Nanobody design against a glyoxalase-like domain-containing protein from Micrococcales

Target sequence: MAYSFQVVIDSRDPHAQADWWAETLGWTVEPSDEDFIRRMIAEGYATEAETTTHHGVLVWASAQAICPPDQVGDRGRQRFLFQAVPEDKTVKNRVH

Starting nanobody (VHH): QVKLEESGGGLVQAGGSLRLSCAASERTDRFDNLAWFRQAPGAEREFVAVIIQSLLKKYYADSVKGRFTISRDNAKVTVYLQMNNLKREDTAVYFCAVTRKEYTGLRPEDFDYWGQGTQVTVSS

Backbone model:
């Protein structure tokens, strides 16, 4: 990845975490490409079960990213990526 | 001027395995989609596998799920396709393809840079 940095955060609810951190940092939740998601389902690569609706927008259920508002679409942007994990938290969080 | 060079193709018996490599002239983390396609004689290029780096996800064509694995090396200059339990239907020229664009799709026209291809032939 060509980001200036990316932090990957495991979360049970990546969309709630992304919303909270974006507000806290003054960053933005990266726009969802709904057309891309629909094409992935239509072509059989993904299923509807891998998606959800968040704030009225079709999103991936398992992941959401945030970045500074002035860096949206920039290949070298700073980025947090929140990913869903199935396990209950029994240890401290890891940043990776 | 991105250059991609595939290697590792050849003749293999059905049930066998091959590992294809794609050497890139730039670091692979400069691209969002790292993919393999294939083209059998008289057919259109078809999608085989992709890494979508902005999602940290891999996708596979149904015909190869459970048999093929896409990966990349830690030095970030090579993309691999491990092909196990090969079938006669897997015979094709295999192409490495990449694009810098995020979320563009998995059709051949969505990829900006292509290798020249490596032949895989699976004998009965």
């Amino acid at each position: 990845m060509a980001y200036s940095f990316q932090v990957v955060i495991d979360s049970r609810d990546p969309h709630a975490q992304a919303d909270w951190w974006a507000e806290t940092l003054g960053w933005t939740v990266e726009p969802s490409d709904e057309d891309f998601i629909r094409r992935m389902i239509a072509e059989g690569y993904a299923t509807e079960a891998e998606t959800t609706t968040h704030h009225g927008v079709l999103v991936w259920a398992s992941a959401q990213a945030i970045c500074p508002p002035d860096q949206v679409g920039d290949r070298g942007r700073q980025r947090f990526l929140f990913q869903a994990v199935p396990e209950d938290k029994t240890v401290k969080n890891r940043v990776h | 001027q991105v250059k991609l060079e595939e290697s590792g193709g050849g003749l293999v018996q059905a049930g066998g395995s091959l590992r294809l490599s794609c050497a890139a002239s730039e670091r692979t983390d400069r691209f969002d989609n790292l993919a393999w396609f294939r083209q059998a004689p008289g057919a259109e290029r078809e999608f085989v596998a992709v890494i979508i780096q902005s999602l940290l996800k891999k996708y596979y064509a149904d015909s190869v799920k459970g048999r093929f694995t896409i990966s990349r090396d830690n030095a970030k200059v090579t993309v691999y396709l491990q092909m196990n339990n090969l079938k006669r239907e897997d015979t094709a020229v295999y192409f490495c393809a990449v694009t810098r664009k995020e979320y563009t799709g998995l059709r051949p026209e969505d990829f900006d840079y292509w290798g020249q291809g490596t032949q895989v032939t699976v004998s009965s």

The site spans the target's helical F36, R39, M40 and E50, strand residues including W60, R79 and L81, and loop residues including D33 and Y45. At the start, the binder's CDR2 reaches the strands, its CDR3 lies along F36, R39 and M40, and its framework F47 rests on target Y45. Numbering is sequential along each chain.

All structures and binding effects here are computed, not measured. Every swap is on the binder, and each step is compared with the reference, the best design so far.

1. In silico, the R100H variant's affinity is on par with the starting design's. Either CDR3 side chain only grazes target R75, so removing the positive charge may matter little. Binder Y103 loses its hydrogen bond to target R79 without evident cost. The reference stays.

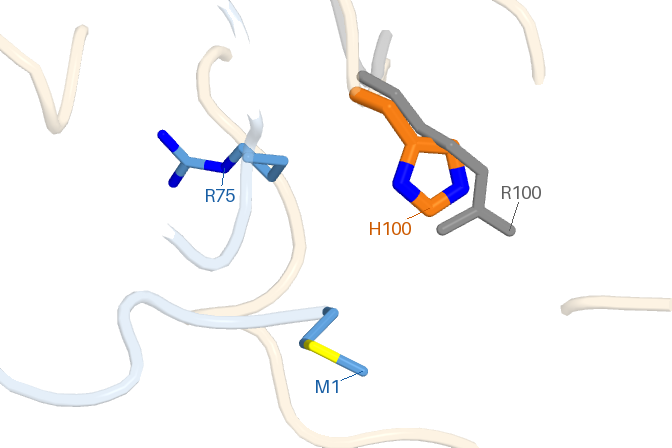
R100H near target M1 and R75, with the old side chain gray, the new one orange and target residues blue. The close-ups each come from a single predicted structure, whose polar contacts are dashed; the text goes by what most predictions agree on, which may be fewer bonds.

2. L55I/L106F on the binder: predicted binding down versus the reference. In CDR2, I55 still leans on target W60, and in CDR3, F106 still covers target M40 and Y45. The changed shapes find no new partners, and binder Y103 loses its bond to target R79. Neither swap can be singled out, and both are dropped.

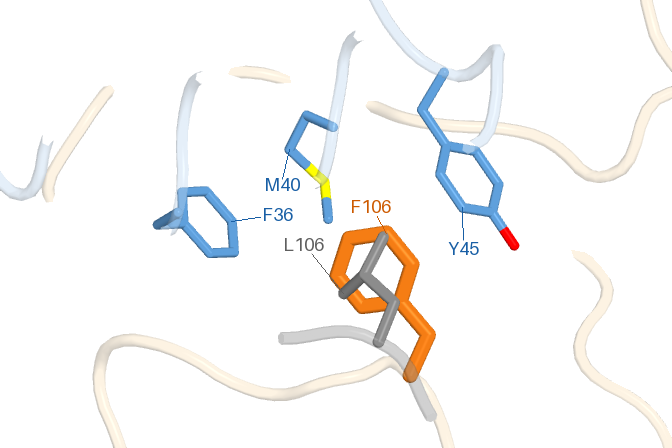
L106F with target F36, M40 and Y45.

3. Carrying L56N, the binder is predicted to be improved in binding. This CDR2 leucine sits against target V8 and L81, whereas asparagine hydrogen-bonds to target Q83. A small amide apparently suits this spot beside a polar strand residue, even at the price of hydrophobic contact. L56N enters the reference.

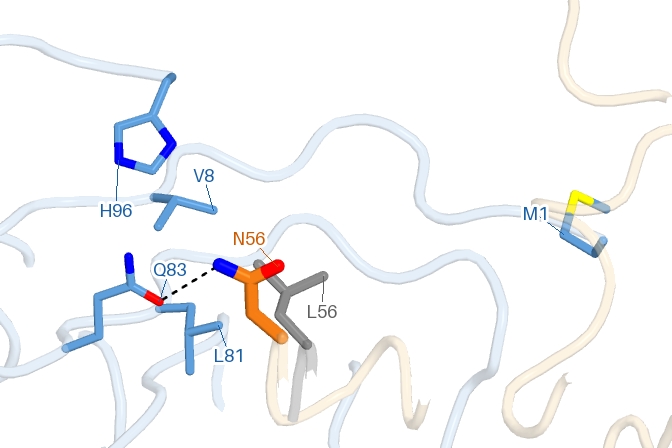
L56N with target M1, V8, L81, Q83 and H96.

4. Model output for D29E: essentially unaltered binding to the target. The CDR1 residue gives up contact with target A2 but keeps its backbone hydrogen bond to target R75, which plausibly does not depend on side-chain length. D29 stays.

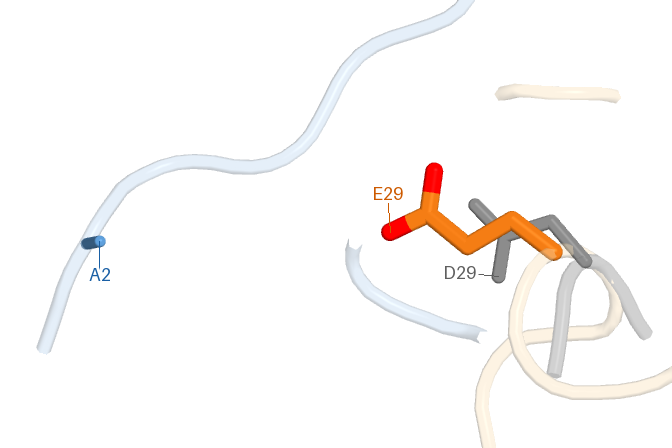
D29E beside target A2.

5. If D32I/Y59W is made, binding is predicted to be poorer. In CDR1, isoleucine cannot keep D32's salt bridge to target R75 and makes no steady contact. In CDR2, tryptophan adds target F36 and W60 to the tyrosine's M40 and Y45. Binder K57 gains a salt bridge to target E50, but binder F31 and E102 lose their links to R75, and T104 its bond to target R39. The polar losses may outweigh the wider packing, and the pair is dropped.

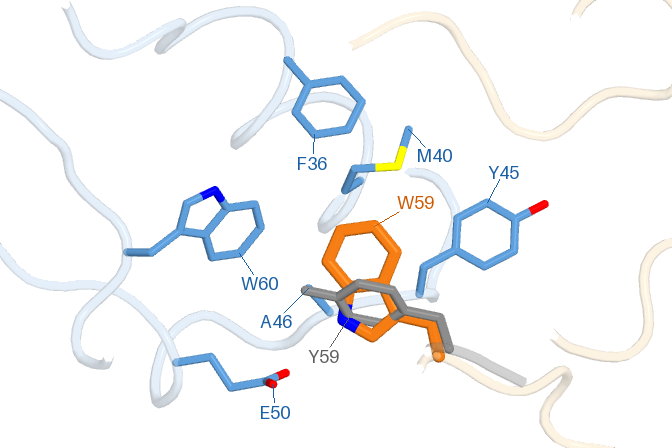
Y59W with target F36, M40, Y45, A46, E50 and W60.

6. The K57M/R100E variant looks, in the model, like a better binder than the reference. In CDR2, a lysine that only brushes target E50 becomes a methionine lying against target W60, a good match of flexible nonpolar chain and aromatic ring. CDR3 position 100 stays at the edge of target M1 and R75, now with a charge complementary to the arginine. Binder R30 also gains a backbone bond to R75. Either swap could be responsible, and both are carried forward.

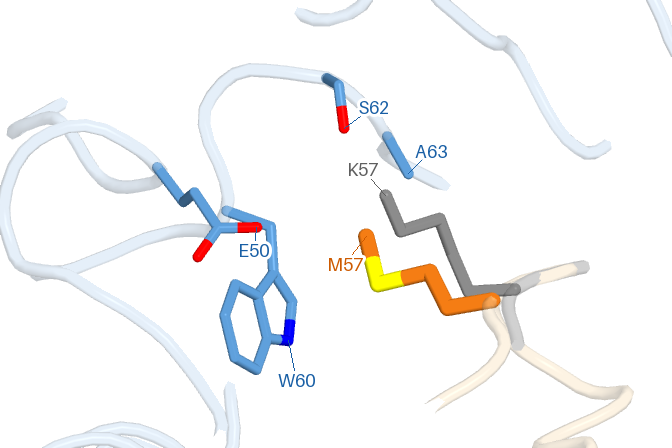
K57M with target E50, W60, S62 and A63.

7. In silico, the E102D variant's affinity declines sharply relative to the reference. The shorter CDR3 acid keeps the salt bridges to target R75 and R77 and adds a hydrogen bond to target Y3, but sits close to the like-charged target E30. Binder D32 loses its bridge to R75, and Y103 its hold on target F36 and R39. Glutamate's reach may let this pairing form without disturbing its neighbours. E102 stays.

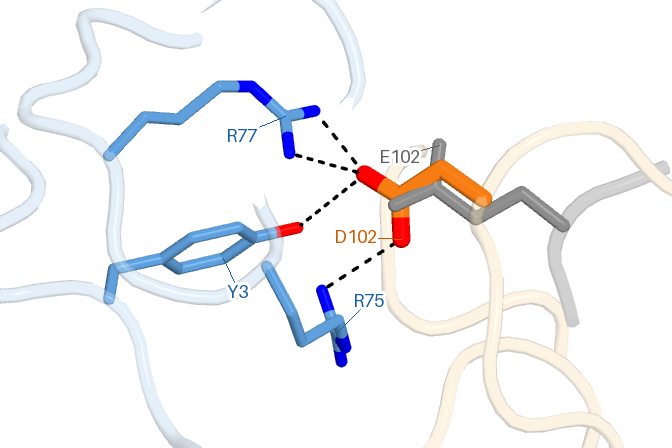
E102D with target Y3, R75 and R77.

8. T104K/L106G on the binder: computed binding down versus the reference. In CDR3, K104 loses the threonine's backbone bond to target R39, though binder G105 picks one up. Glycine has no side chain to replace L106 against target M40 and Y45, and only skims Y45. Lost packing is a plausible cause, but the swaps are not separated. Neither is kept.

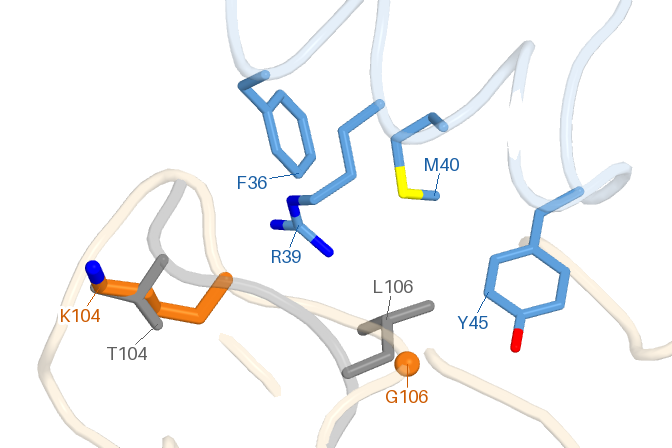
T104K/L106G with target F36, R39, M40 and Y45.

9. Carrying F31R, the binder is predicted to be impaired in binding. In CDR1, F31 bonds to target R75 through its own backbone. Arginine instead hydrogen-bonds to the backbone of target F5, R75 and R77, but brings positive charge close to target R77 and R79. Repulsion may offset the new bonds, and the contacts of binder D29 and R30 shift too. F31 stays.

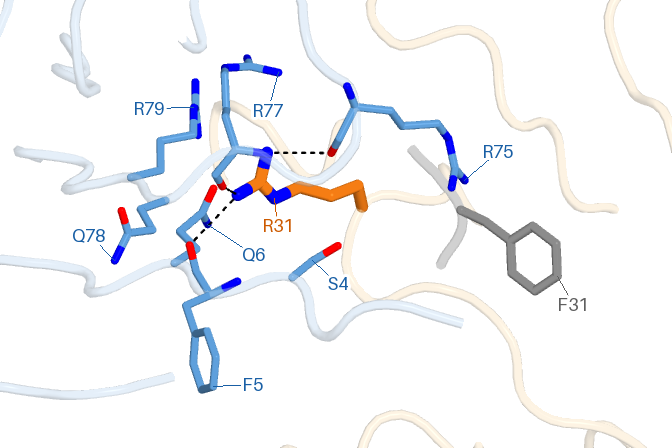
F31R, with the old binder laid onto the new pose, among target S4, F5, Q6, R75, R77, Q78 and R79.

10. Model output for F31L/L55F: strongly impaired binding to the target. In CDR2, F55 adds target A63 to the leucine's contact with W60. In CDR1, however, L31 loses the backbone bond to target R75, and binder D29 and D32 lose their links to it as well. Loosening of CDR1 may explain the decline, though either swap could cause it. Both are dropped.

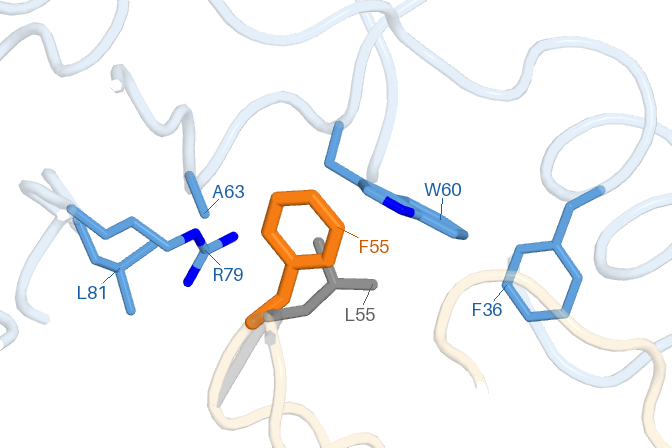
L55F with target F36, W60, A63, R79 and L81.

11. If Y59D/T104W is made, binding is predicted to be much poorer. Aspartate at CDR2 position 59 keeps target Y45 but loses M40, putting a charge where a ring met nonpolar surface. In CDR3, the bulky W104 makes only glancing contact with target F36 and R39, and the backbone bonds from binder 103 and 104 to R39 disappear. Both swaps may contribute, and neither is kept.

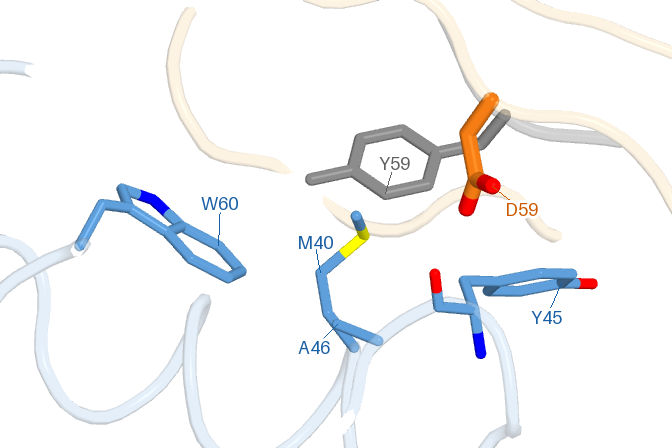
Y59D with target M40, Y45, A46 and W60.

12. The R30Y/E102W variant looks, in the model, like a far worse binder than the reference. In CDR1, Y30 rests against target R75 but loses R30's backbone bond to it and its contact with target M1. In CDR3, W102 trades the salt bridges to target R75 and R77 for contact with M1. Binder D29, F31 and D32 also lose their links to R75, suggesting that aromatic contact poorly replaces this polar network. The reference stays.

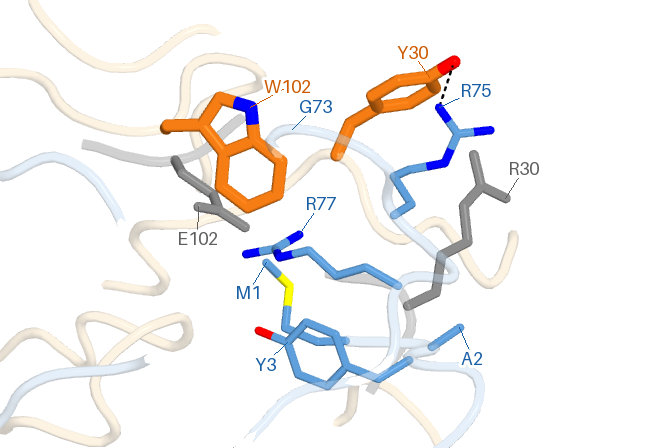
R30Y/E102W with target M1, A2, Y3, G73, R75 and R77.

13. In silico, the R30L variant's affinity is on par with the reference. The CDR1 leucine gives up the backbone bond to target R75, keeps target M1 and takes over A2 from binder D29. Arginine appears dispensable here, which hints that E102W drives the decline in step 12, although tyrosine is not tested alone. R30 stays.

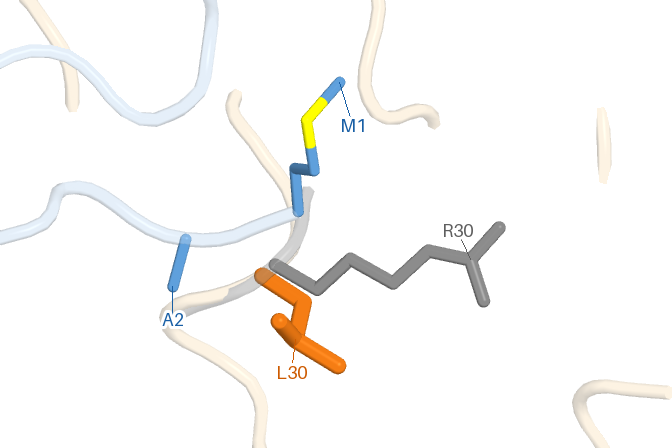
R30L beside target M1 and A2.

14. Y59F/Y103L on the binder: predicted binding up versus the reference. Without the hydroxyl, the CDR2 ring leaves target Y45 and nestles among M40, A46 and W60, a largely nonpolar setting. In CDR3, L103 keeps target F36 but gives up D33 and the backbone bond to R39. Binder framework K65 gains a hydrogen bond to the backbone of target G44, and binder R30 a backbone bond to target M1. Both swaps join the reference, with their shares unresolved by this step.

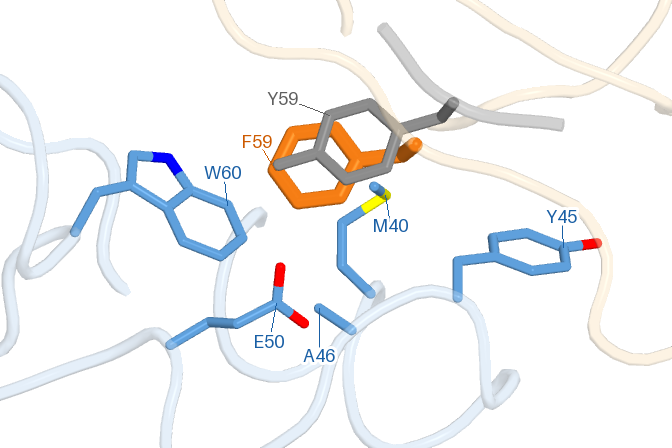
Y59F with target M40, Y45, A46, E50 and W60.

15. Carrying F59Y, the binder is predicted to be severely impaired in binding. Restoring the hydroxyl returns the ring to target Y45 at the expense of W60. Binder K65 loses its bond to target G44, and E100 its packing against target R75. This reversal isolates position 59: with L103 present, phenylalanine is favored, perhaps because the hydroxyl fits poorly toward W60. F59 stays.

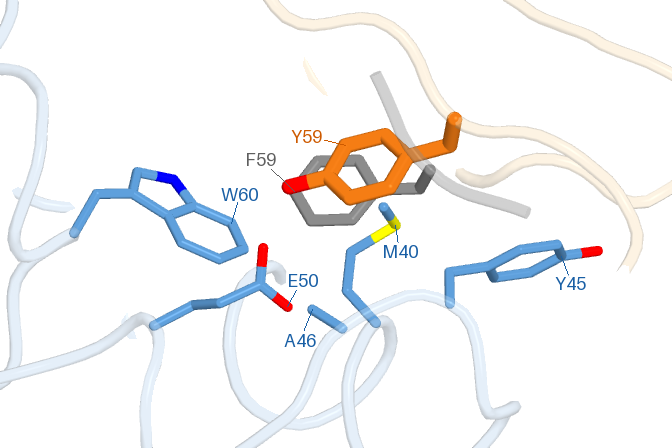
F59Y with target M40, Y45, A46, E50 and W60.

16. Model output for F31L: impaired binding to the target. F31 now only brushes target M1, and leucine only brushes target R75, so direct contact explains little. Binder R30 loses its backbone bonds to M1 and R75, and K65 its bond to target G44, while D29 gains one to R75. The ring may help shape CDR1, and it is retained.

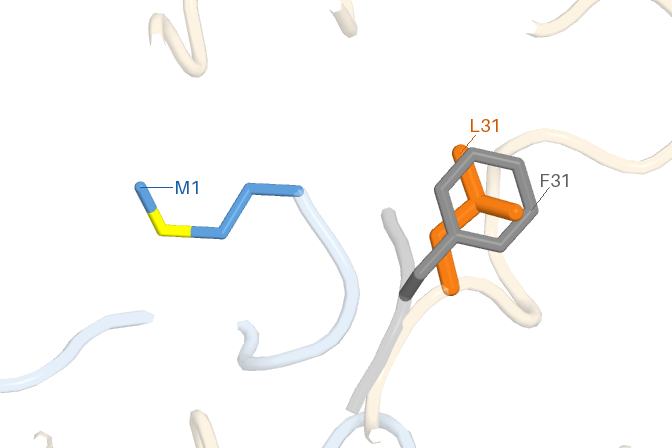
F31L near target M1.

17. If R30N/E100R is made, binding is predicted to be comparable. Both positions keep their backbone bonds to target R75, although N30 loses the bond to target M1 and R100 no longer lies against R75. Charge at 100 seems to matter little, pointing tentatively to K57M in step 6, though the paired swap could mask an effect. The reference stays.

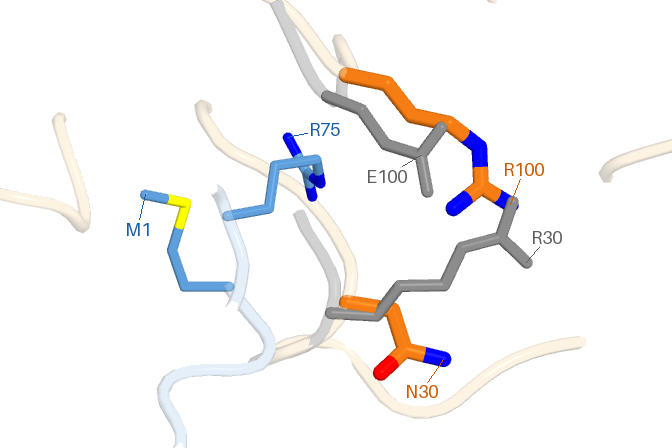
R30N/E100R with target M1 and R75.

18. The F31M variant looks, in the model, like a worse binder than the reference. Methionine makes no lasting target contact, and binder R30 and K65 lose the same bonds as in step 16. R30 also ends up against the like-charged target R75. Arginine, leucine and methionine all fall short at 31, consistent with a structural role for the ring. F31 stays.

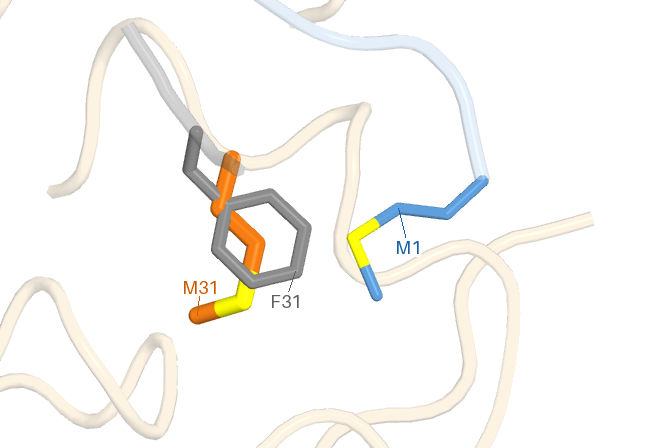
F31M near target M1.

19. In silico, the L55S variant's affinity declines relative to the reference. The CDR2 leucine sits against target A63, while serine only skirts A63, L81 and Q83, and binder E100 loses its packing against target R75. Serine is probably too small and polar to fill the space. L55 stays.

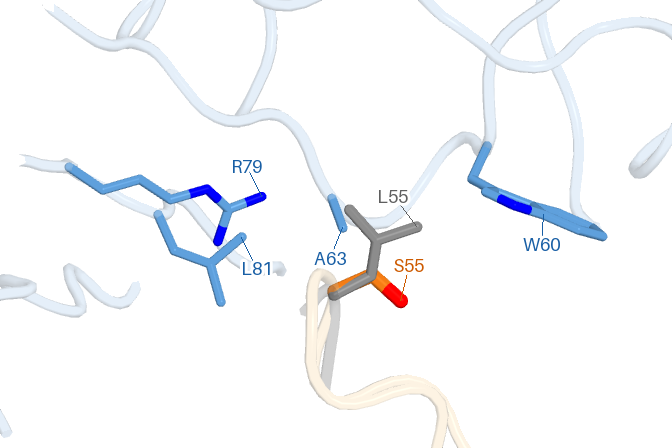
L55S with target W60, A63, R79 and L81.

The best design overall comes from step 14 and carries L56N/K57M/Y59F/R100E/Y103L. It is predicted to bind far better than the start, and its modelled interface is confident.

Final sequence: QVKLEESGGGLVQAGGSLRLSCAASERTDRFDNLAWFRQAPGAEREFVAVIIQSLNMKFYADSVKGRFTISRDNAKVTVYLQMNNLKREDTAVYFCAVTEKELTGLRPEDFDYWGQGTQVTVSS

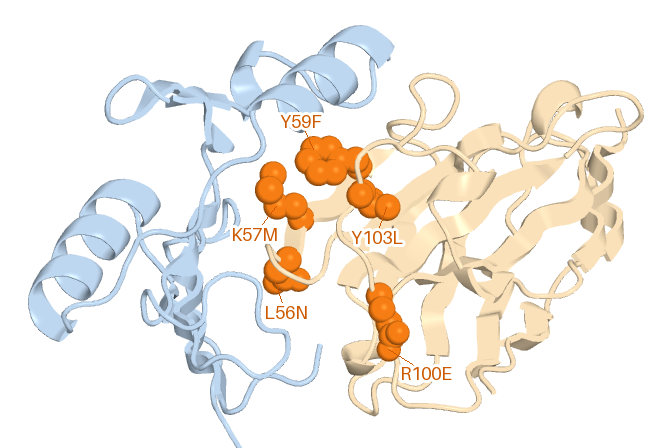
The whole final complex, with the target pale blue, the binder pale orange and side chains that differ from the start as orange spheres.

The predictions favor a binder with a nonpolar centre: F59 against target M40, A46 and W60, M57 on W60, L55 on A63, I52 and L103 on F36, L106 on M40 and Y45, and F47 on Y45. Support from single swaps is clearest for phenylalanine at 59, leucine at 55 and a small amide at 56, which bonds to target Q83.

Around that centre, the favored design pairs the acidic D32 with target R75 and makes backbone bonds from binder 30 and 100 to R75, from 54 to R79 and from 104 to R39. Its K65 bonds to the backbone of target G44 and Y45. The predictions also favor keeping F31 and E102, although neither is a prominent contact in the final model. Positions 29, 30 and 100 appear more tolerant.

They disfavor restoring the hydroxyl at 59, serine at 55, shortening the acid at 102 and replacing the ring at 31, including with a positive charge near target R77 and R79. Extra aromatic bulk at 55, 59, 102, 104 or 106 also accompanies poorer predicted binding, though it is only tested alongside another swap.